# A helical minibinder against a MarR-type protein

The starting design was a 94-residue minibinder that laid two helices across a largely helical surface of its target, an HTH marR-type domain-containing protein from the Microgenomates group.

Target sequence: MSNRIQIIEEILHAFHTIRNITKTKAASLGHQNHITHSQWFVLTIIEHFKKTSIKHIAESMEMSSSAATQLVDGLVQNGYVTRQEDPNDRRSVQIEISPKGKKYIVTTKERRIVEMAEIFDALTDKELEEFVQLFKKITSKFSNKKS

Starting sequence: SEDSDYYVNLAEILAEFAFDLIFKIEKEAKKKGDDEALEKVKRILRQLYRAFQKVVENAEKLNKENEEKIEEGLLEILLIIFKLSSILENIRSS

Predicted starting complex, target first:
């Protein structure tokens, strides 16, 4: 219990420190506001499942089918996803990520990794590995308790 | 704003990490026919979206109350990551 709370406090402290370091850089970079954050989440679901439906998206995000359709329509209009109708069943529509959408997800992830790598420059590779091992130790402890 | 962008970017980074774990769990659970794990990650995906929206919605209107909710949302995403890591290790051990 206390070790968990202490770790969470250290993580929150690290968030504040990272915020202070990166604040000026984030303000100076052009912001890519091509899609909303909800559209980003939907795009990530679509990329993960490769093919999906409005129903699956709506269920995953606990929203109406009309709301999910509006989010997807925006992504289709901007070229991030495509709709593929089943030739044998016009009501069976599959939503797939486009090459543009795939590039957006990859590029955004790579940019964030580069930004985070700069923050981690203060740590050696060994220190980063130790950090990851501490996370694994915590998760192993909880996994063993459930078994 | 800079503060708003920071919180949302952090939520997206943590959510991407959670998505990577979900994908790994689904792949391994399908191989082993572990329907319980598959159902569990479906519920966790819904929880992830709720926590993500908590951060995004409250980051649009930064004030003292909304900052508390942002921190709650970020903590929820982090706890989801720990839970997913646990599930993945459990599947690999069985």
């Amino acid at each position: 219990m206390s070790n968990r709370i202490q770790i969470i406090e250290e993580i929150l402290h690290a968030f504040h420190t990272i915020r202070n370091i990166t604040k000026t850089k984030a303000a100076s970079l052009g912001h890519q506001n091509h899609i909303t954050h909800s559209q980003w989440f939907v795009l990530t679901i679509i990329e993960h499942f490769k093919k999906t439906s409005i129903k699956h998206i709506a269920e995953s995000m606990e929203m109406s089918s009309s709301a999910a359709t509006q989010l997807v329509d925006g992504l289709v209009q901007n070229g991030y996803v495509t709709r593929q109708e089943d030739p044998n069943d016009r009501r069976s529509v599959q939503i797939e990520i486009s090459p543009k959408g795939k590039k957006y997800i990859v590029t955004t992830k790579e940019r964030r990794i580069v930004e985070m790598a700069e923050i981690f420059d203060a740590l050696t590779d060994k220190e980063l590995e130790e950090f990851v091992q501490l996370f694994k130790k915590i998760t192993s402890k909880f996994s063993n308790k459930k078994s | 704003s800079e503060d708003s962008d920071y919180y949302v970017n952090l939520a997206e980074i943590l959510a991407e990490f959670a998505f990577d774990l979900i994908f790994k769990i689904e792949k391994e659970a399908k191989k082993k026919g572990d329907d319980e794990a598959l159902e569990k990650v479906k519920r966790i995906l819904r929880q992830l979206y709720r926590a993500f929206q908590k951060v995004v919605e409250n980051a649009e209107k930064l004030n003292k109350e909304n900052e508390e909710k942002i921190e709650e949302g970020l903590l929820e995403i982090l706890l989801i990551i720990f839970k997913l890591s646990s599930i993945l290790e459990n599947i690999r051990s069985s």

All structures and binding outcomes here were computed, and none was tested by experiment.

Binder helices 1 and 2 gathered F19, L45, L48, Y49 and F52 around target F41, with F52 also reaching target H37 and W40. Salt bridges bordered this patch, joining binder D3 to target R19 and K23, binder E12 to target R112, binder D20 to target K109, and binder R50 to target E62. Helix 3 met the target's C-terminal region.

## The flanks and the face of helix 1

The first candidate, F82D, was predicted to impair binding. On binder helix 3, the phenylalanine had rested against target F135 and T139, whereas aspartate only grazed target T139, S140 and S143. A short, charged group was probably a poor substitute for the ring's nonpolar surface.

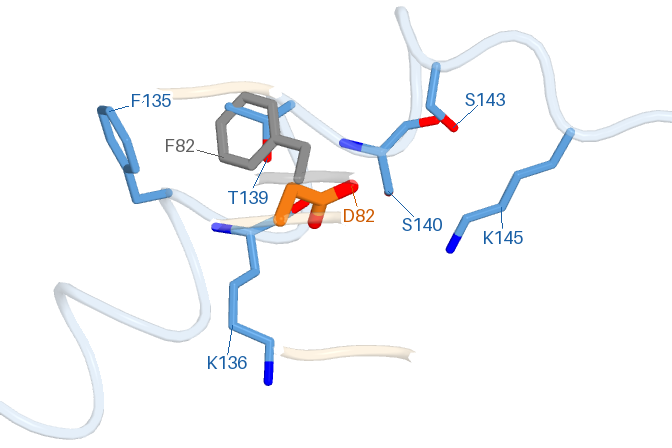
F82D near target F135, T139, S140 and S143, with the old side chain in gray, the new one in orange and target residues in blue. Throughout, dashed lines are the polar contacts of just the one model drawn; the text follows the consensus of the predictions, so the two can differ.

E2D, at the start of helix 1, was predicted to be neutral and was not kept. Glutamate had lain against target K23 and A27, which the shorter aspartate scarcely reached, suggesting that this contact contributed little.

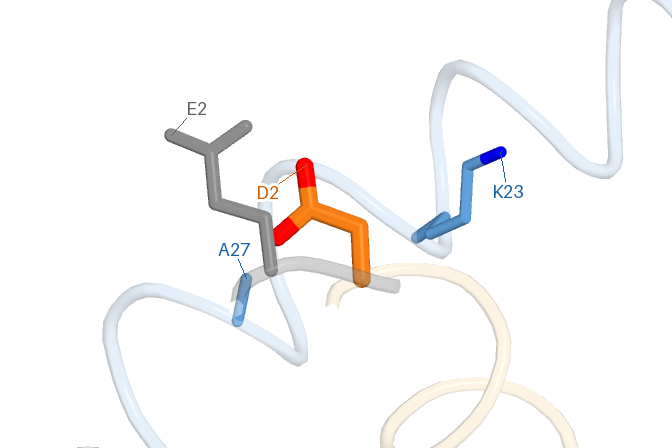
E2D beside target K23 and A27.

A candidate combining E12D, A15W and E26Y came out far behind in the prediction. Binder E12 had bonded to target H37 and R112, binder A15 had sat against target W40, and binder E26 had hydrogen-bonded to target H48. The new complex could not be modelled reliably, so lost polar bonds and crowding by tryptophan remained only possible causes.

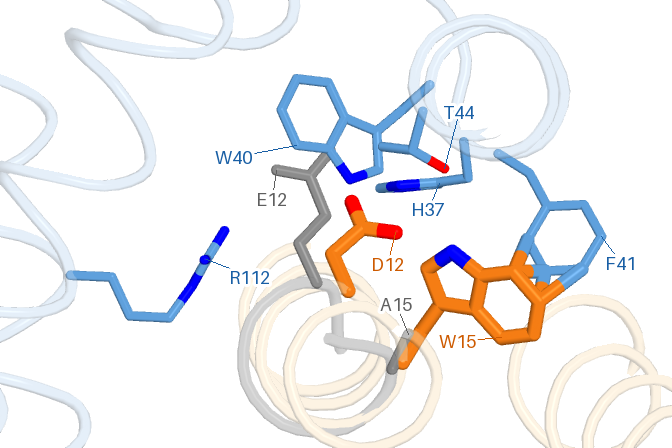
E12D and A15W with target H37, W40, F41, T44 and R112.

The helix 1 mutation I22T was inferior by the score. Isoleucine had only brushed target H48, and threonine kept no lasting contact, while binder E67 and L74 gained contacts elsewhere. These changes did not explain the result, although threonine's weaker helix propensity may have mattered.

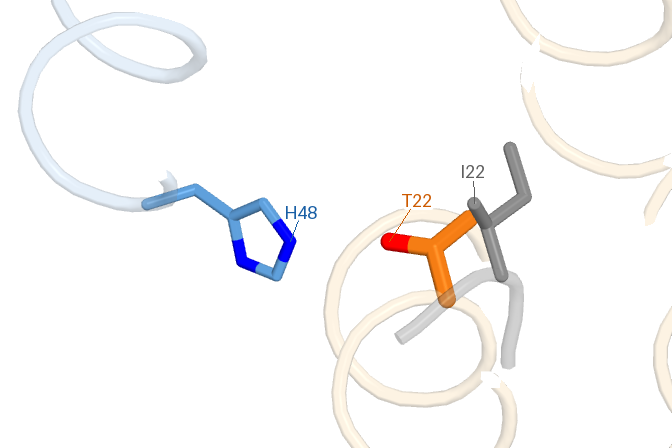
I22T beside target H48.

E16K was predicted to be strongly deleterious. The helix 1 glutamate had lain against target W40 and K109, and with lysine no dependable binding arrangement emerged. Reversing the charge near target K109 and R112 plausibly introduced repulsion.

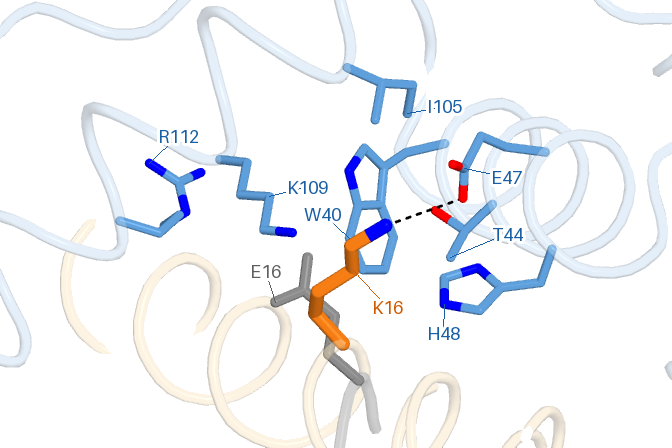
E16K with target W40, T44, H48, K109 and R112.

Together, D5I, F82Y and E89R were predicted to impair binding. Binder I5 gained packing against target A26, but the tyrosine left target F135 and T139 for F142, and binder R89 only skimmed the target's C-terminal end. The relocated ring may have been costly, though its effect was not isolated.

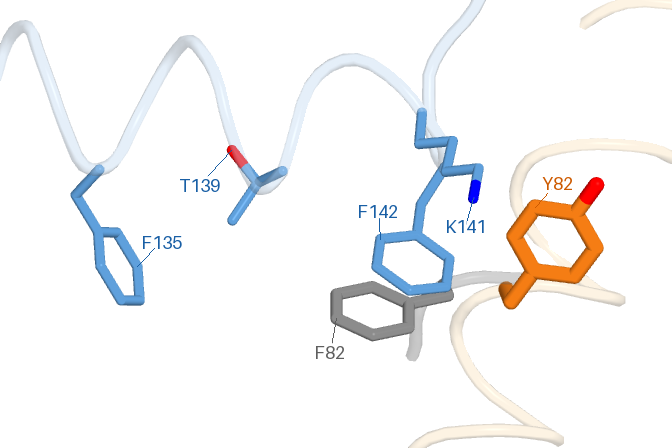
F82Y among target F135, T139, K141 and F142.

## The aromatic patch and its rim

The candidate carrying I13K, L48Q and Q53R came out behind in the prediction. Originally, binder I13 had leaned on target R112, binder L48 had covered target F41, and binder Q53 had hydrogen-bonded to target S38. The mutant's placement was uncertain, but a positive charge beside arginine and an amide beside phenylalanine were both plausible liabilities.

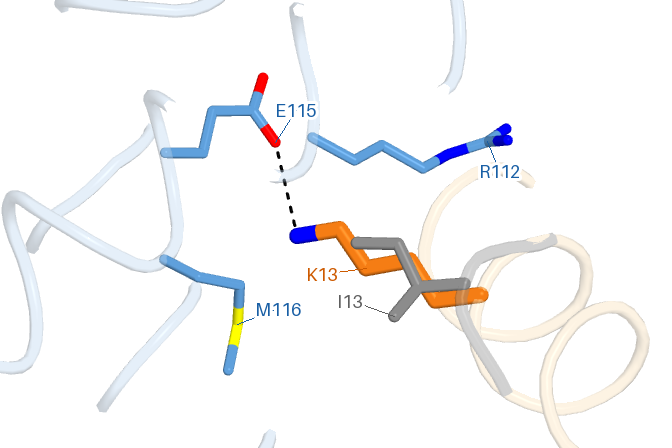
I13K near target R112, E115 and M116.

F19I was predicted to improve binding, and it replaced the starting design as the best design so far. From helix 1, isoleucine kept the ring's contacts with target F41, T44 and I45 and added target H48. Binder A15, F23 and L45 also gained packing, against target F41, F49 and I45 respectively. The smaller, branched side chain seemed to let its neighbours settle closer.

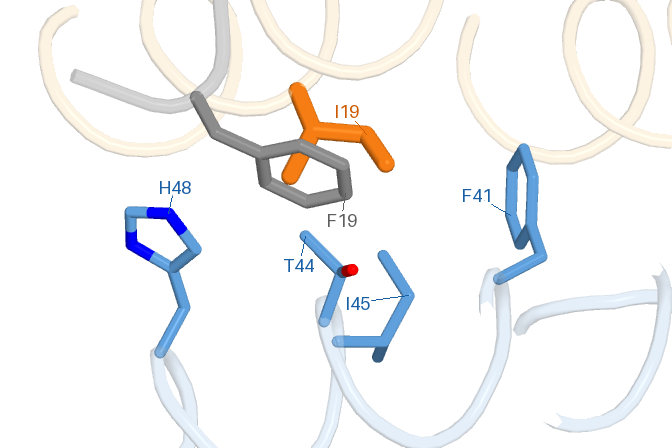
F19I with target F41, T44, I45 and H48.

On that background, F23M, F52Y and E71P were inferior by the score. Binder F23 had spanned target I45, H48 and F49, of which methionine retained only the last. Binder Y52 kept the old ring's partners and added a hydrogen bond to target H37, but the binder shifted. Proline lost a faint contact with target R19 and may also have distorted helix 3.

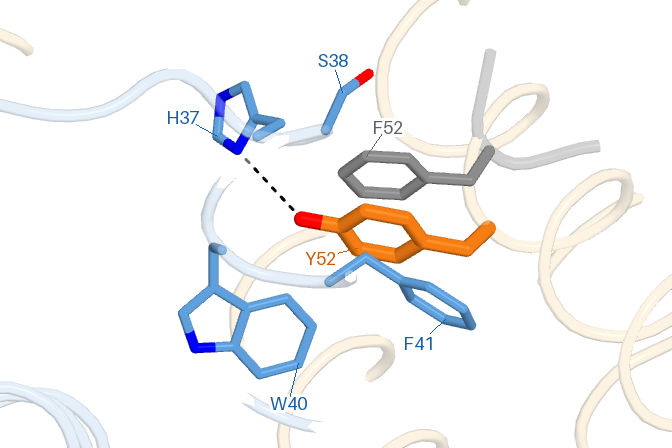
F52Y with target H37, S38, W40 and F41.

E12Y, R46A and R50K were jointly predicted to be beneficial, and all were carried forward with F19I. Tyrosine gave up the salt bridge to target R112 but kept the hydrogen bond to target H37, laying its ring against target H37, W40 and R112. On helix 2, alanine still touched target M61 and E62, and lysine preserved the salt bridge to the latter. Binder I13 and Y49 gained contacts with target M116 and S38 respectively. A ring with a polar tip plausibly suited this site, although no single mutation could be credited.

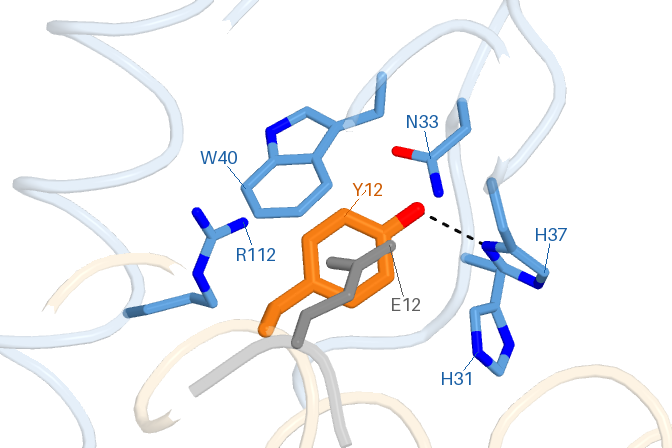
E12Y with target H31, N33, H37, W40 and R112.

Y6A, F52T and F82Q came out far behind the new best design so far in the prediction. Alanine kept target R19 but lost target T22 and K23, while threonine kept target H37 but lost target W40 and F41. Glutamine added a hydrogen bond to target T139, yet the binder moved and its Y12 lost the bond to target H37. Removing three rings probably sacrificed too much packing.

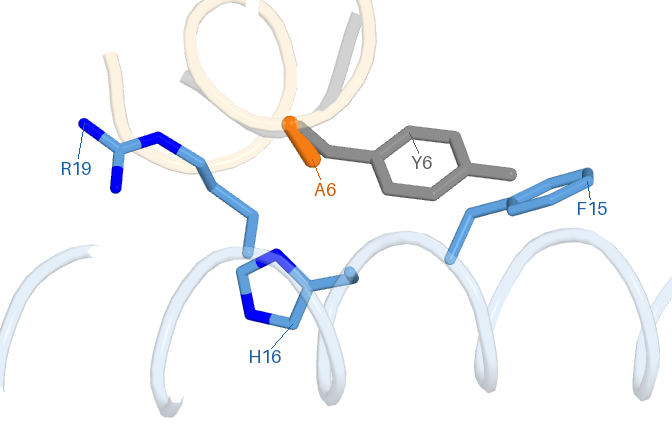
Y6A near target F15, H16 and R19, with the old binder superimposed on the new pose.

## Helix 2 and its neighbours

The combination of D5I, L45F and A46T was predicted to impair binding severely. Position 5 loosened its contact with target A27. Binder F45 reached beyond target F41 to I45 and S60, and binder T46 hydrogen-bonded to the backbone of target S60. Meanwhile, binder I19 lost target I45 and H48, and binder D20 lost its bond to that histidine. Added bulk on helix 2 may have displaced more useful helix 1 contacts.

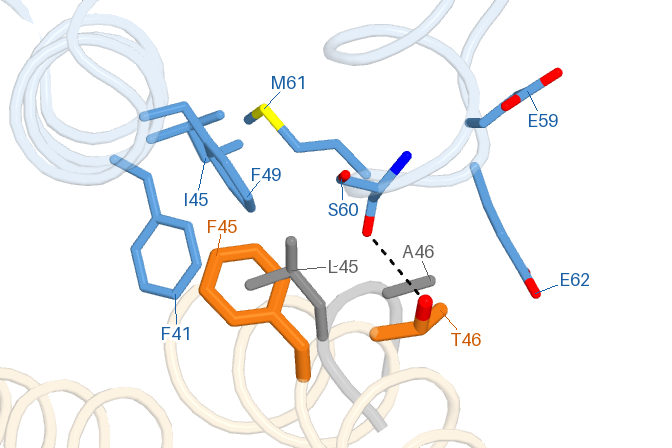
L45F and A46T with target F41, I45, S60, M61 and E62.

K42Y was level by the score and was not retained. The helix 2 lysine had hardly reached target S60, whereas tyrosine rested on target F49. An extra aromatic contact at this edge apparently offered little net benefit.

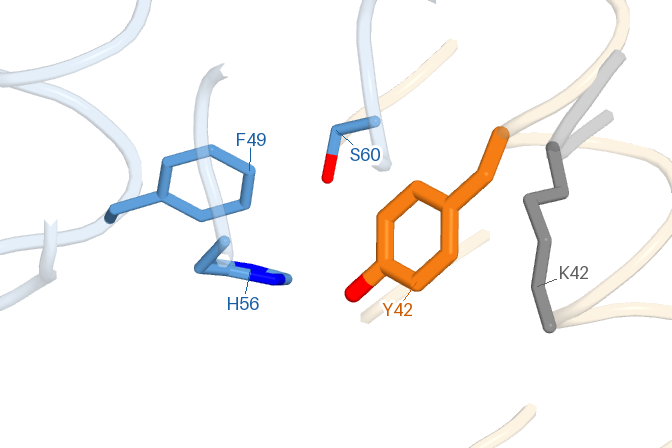
K42Y near target F49, H56 and S60.

Y12W, I19Y and E71Y were predicted to be strongly deleterious as a set. Binder Y12 had fitted against target H37, W40 and R112, and binder I19 against target F41, T44, I45 and H48, while binder E71 had no stable partner. No trustworthy pose was obtained, so overfilling of the first two sites was only a conjecture.

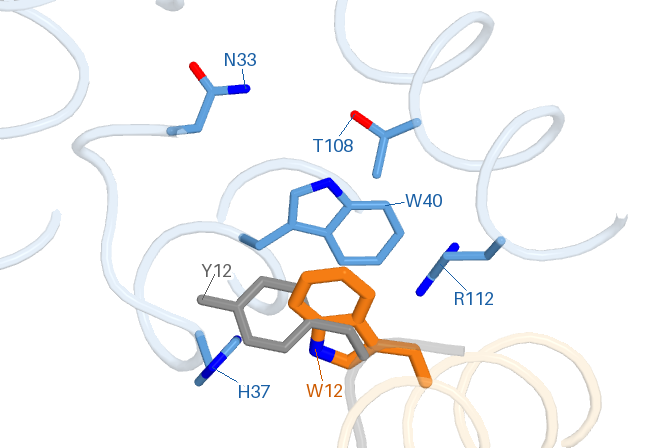
Y12W with target N33, H37, W40, T108 and R112.

With F52N, E60F and F82E, the candidate came out behind in the prediction. Asparagine held target H37 but relinquished target W40 and F41, and binder F60 could not replace glutamate's hydrogen bond to target H37. Binder E82 kept target T139 and added S143 as the binder shifted. Uncovering the aromatic patch was again a likely contributor.

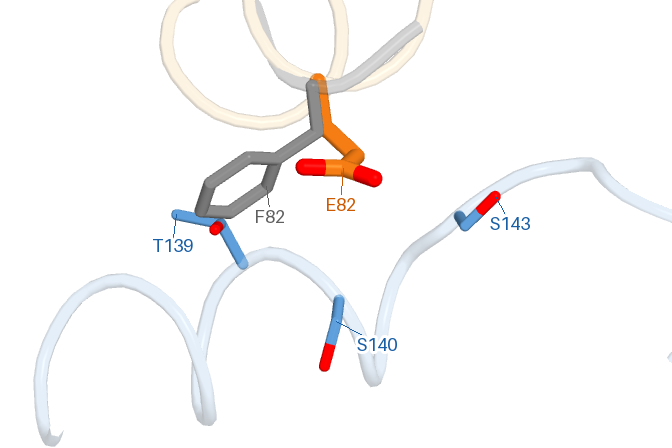
F82E near target T139, S140 and S143, with the old binder superimposed on the new pose.

V8I, Q53M and K64P were superior by the score and were kept. Valine had only grazed target H37, whereas isoleucine packed against target H31 and H37. Methionine turned a marginal contact with target S38 into packing against target H37 and S38. Binder position 64, in a loop, had no steady target contact before or after. Better enclosure of target H37 was a plausible explanation, though proline may also have stiffened the loop.

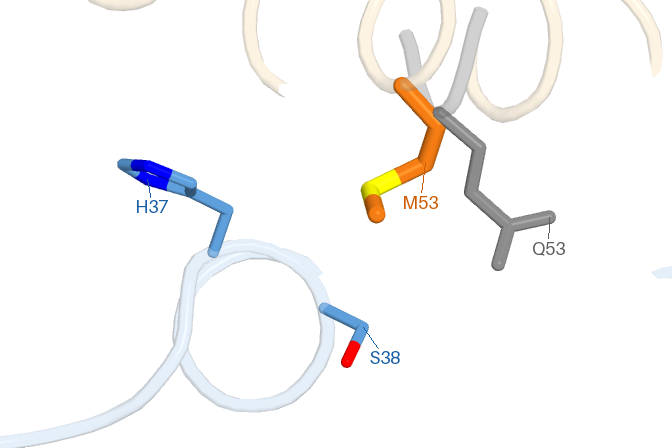
Q53M beside target H37 and S38.

## The interface as a whole

The best design overall carried V8I, E12Y, F19I, R46A, R50K, Q53M and K64P. It came out far ahead of the starting design in the prediction, with a confidently modelled interface.

Final sequence: SEDSDYYINLAYILAEFAIDLIFKIEKEAKKKGDDEALEKVKRILAQLYKAFMKVVENAEKLNPENEEKIEEGLLEILLIIFKLSSILENIRSS

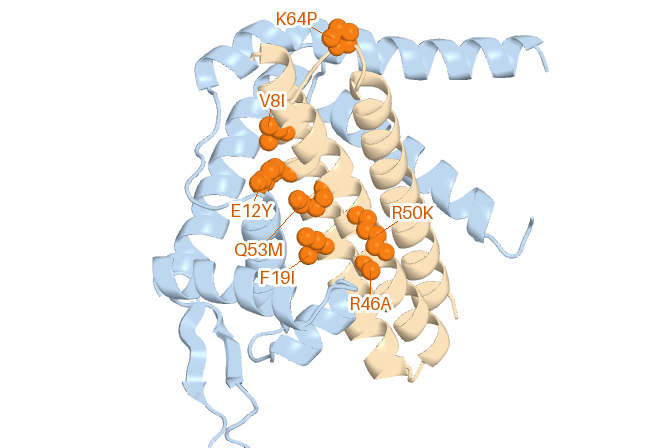
The final complex, with the target in pale blue, the binder in pale orange and side chains that differ from the start as orange spheres.

The predictions favored closely fitted hydrophobic cover over target H37, W40, F41 and I45. On the binder, that meant isoleucine at 19, phenylalanine at 23 and 52, leucine at 45 and 48, and a small residue at 15. Around target H37, they favored binder Y12 and E60 for hydrogen bonding, with I8 and M53 for packing. At the rim, acidic binder residues 16 and 20 complemented target R112 and K109, a basic residue at 50 paired with target E62, and binder F82 covered target T139.

The predictions argued against a positive charge at binder position 16, threonine at 22 and aspartate at 82. Less certainly, because these mutations came in groups, they also argued against small polar residues at 52 and bulkier rings at 12, 15, 19 or 45.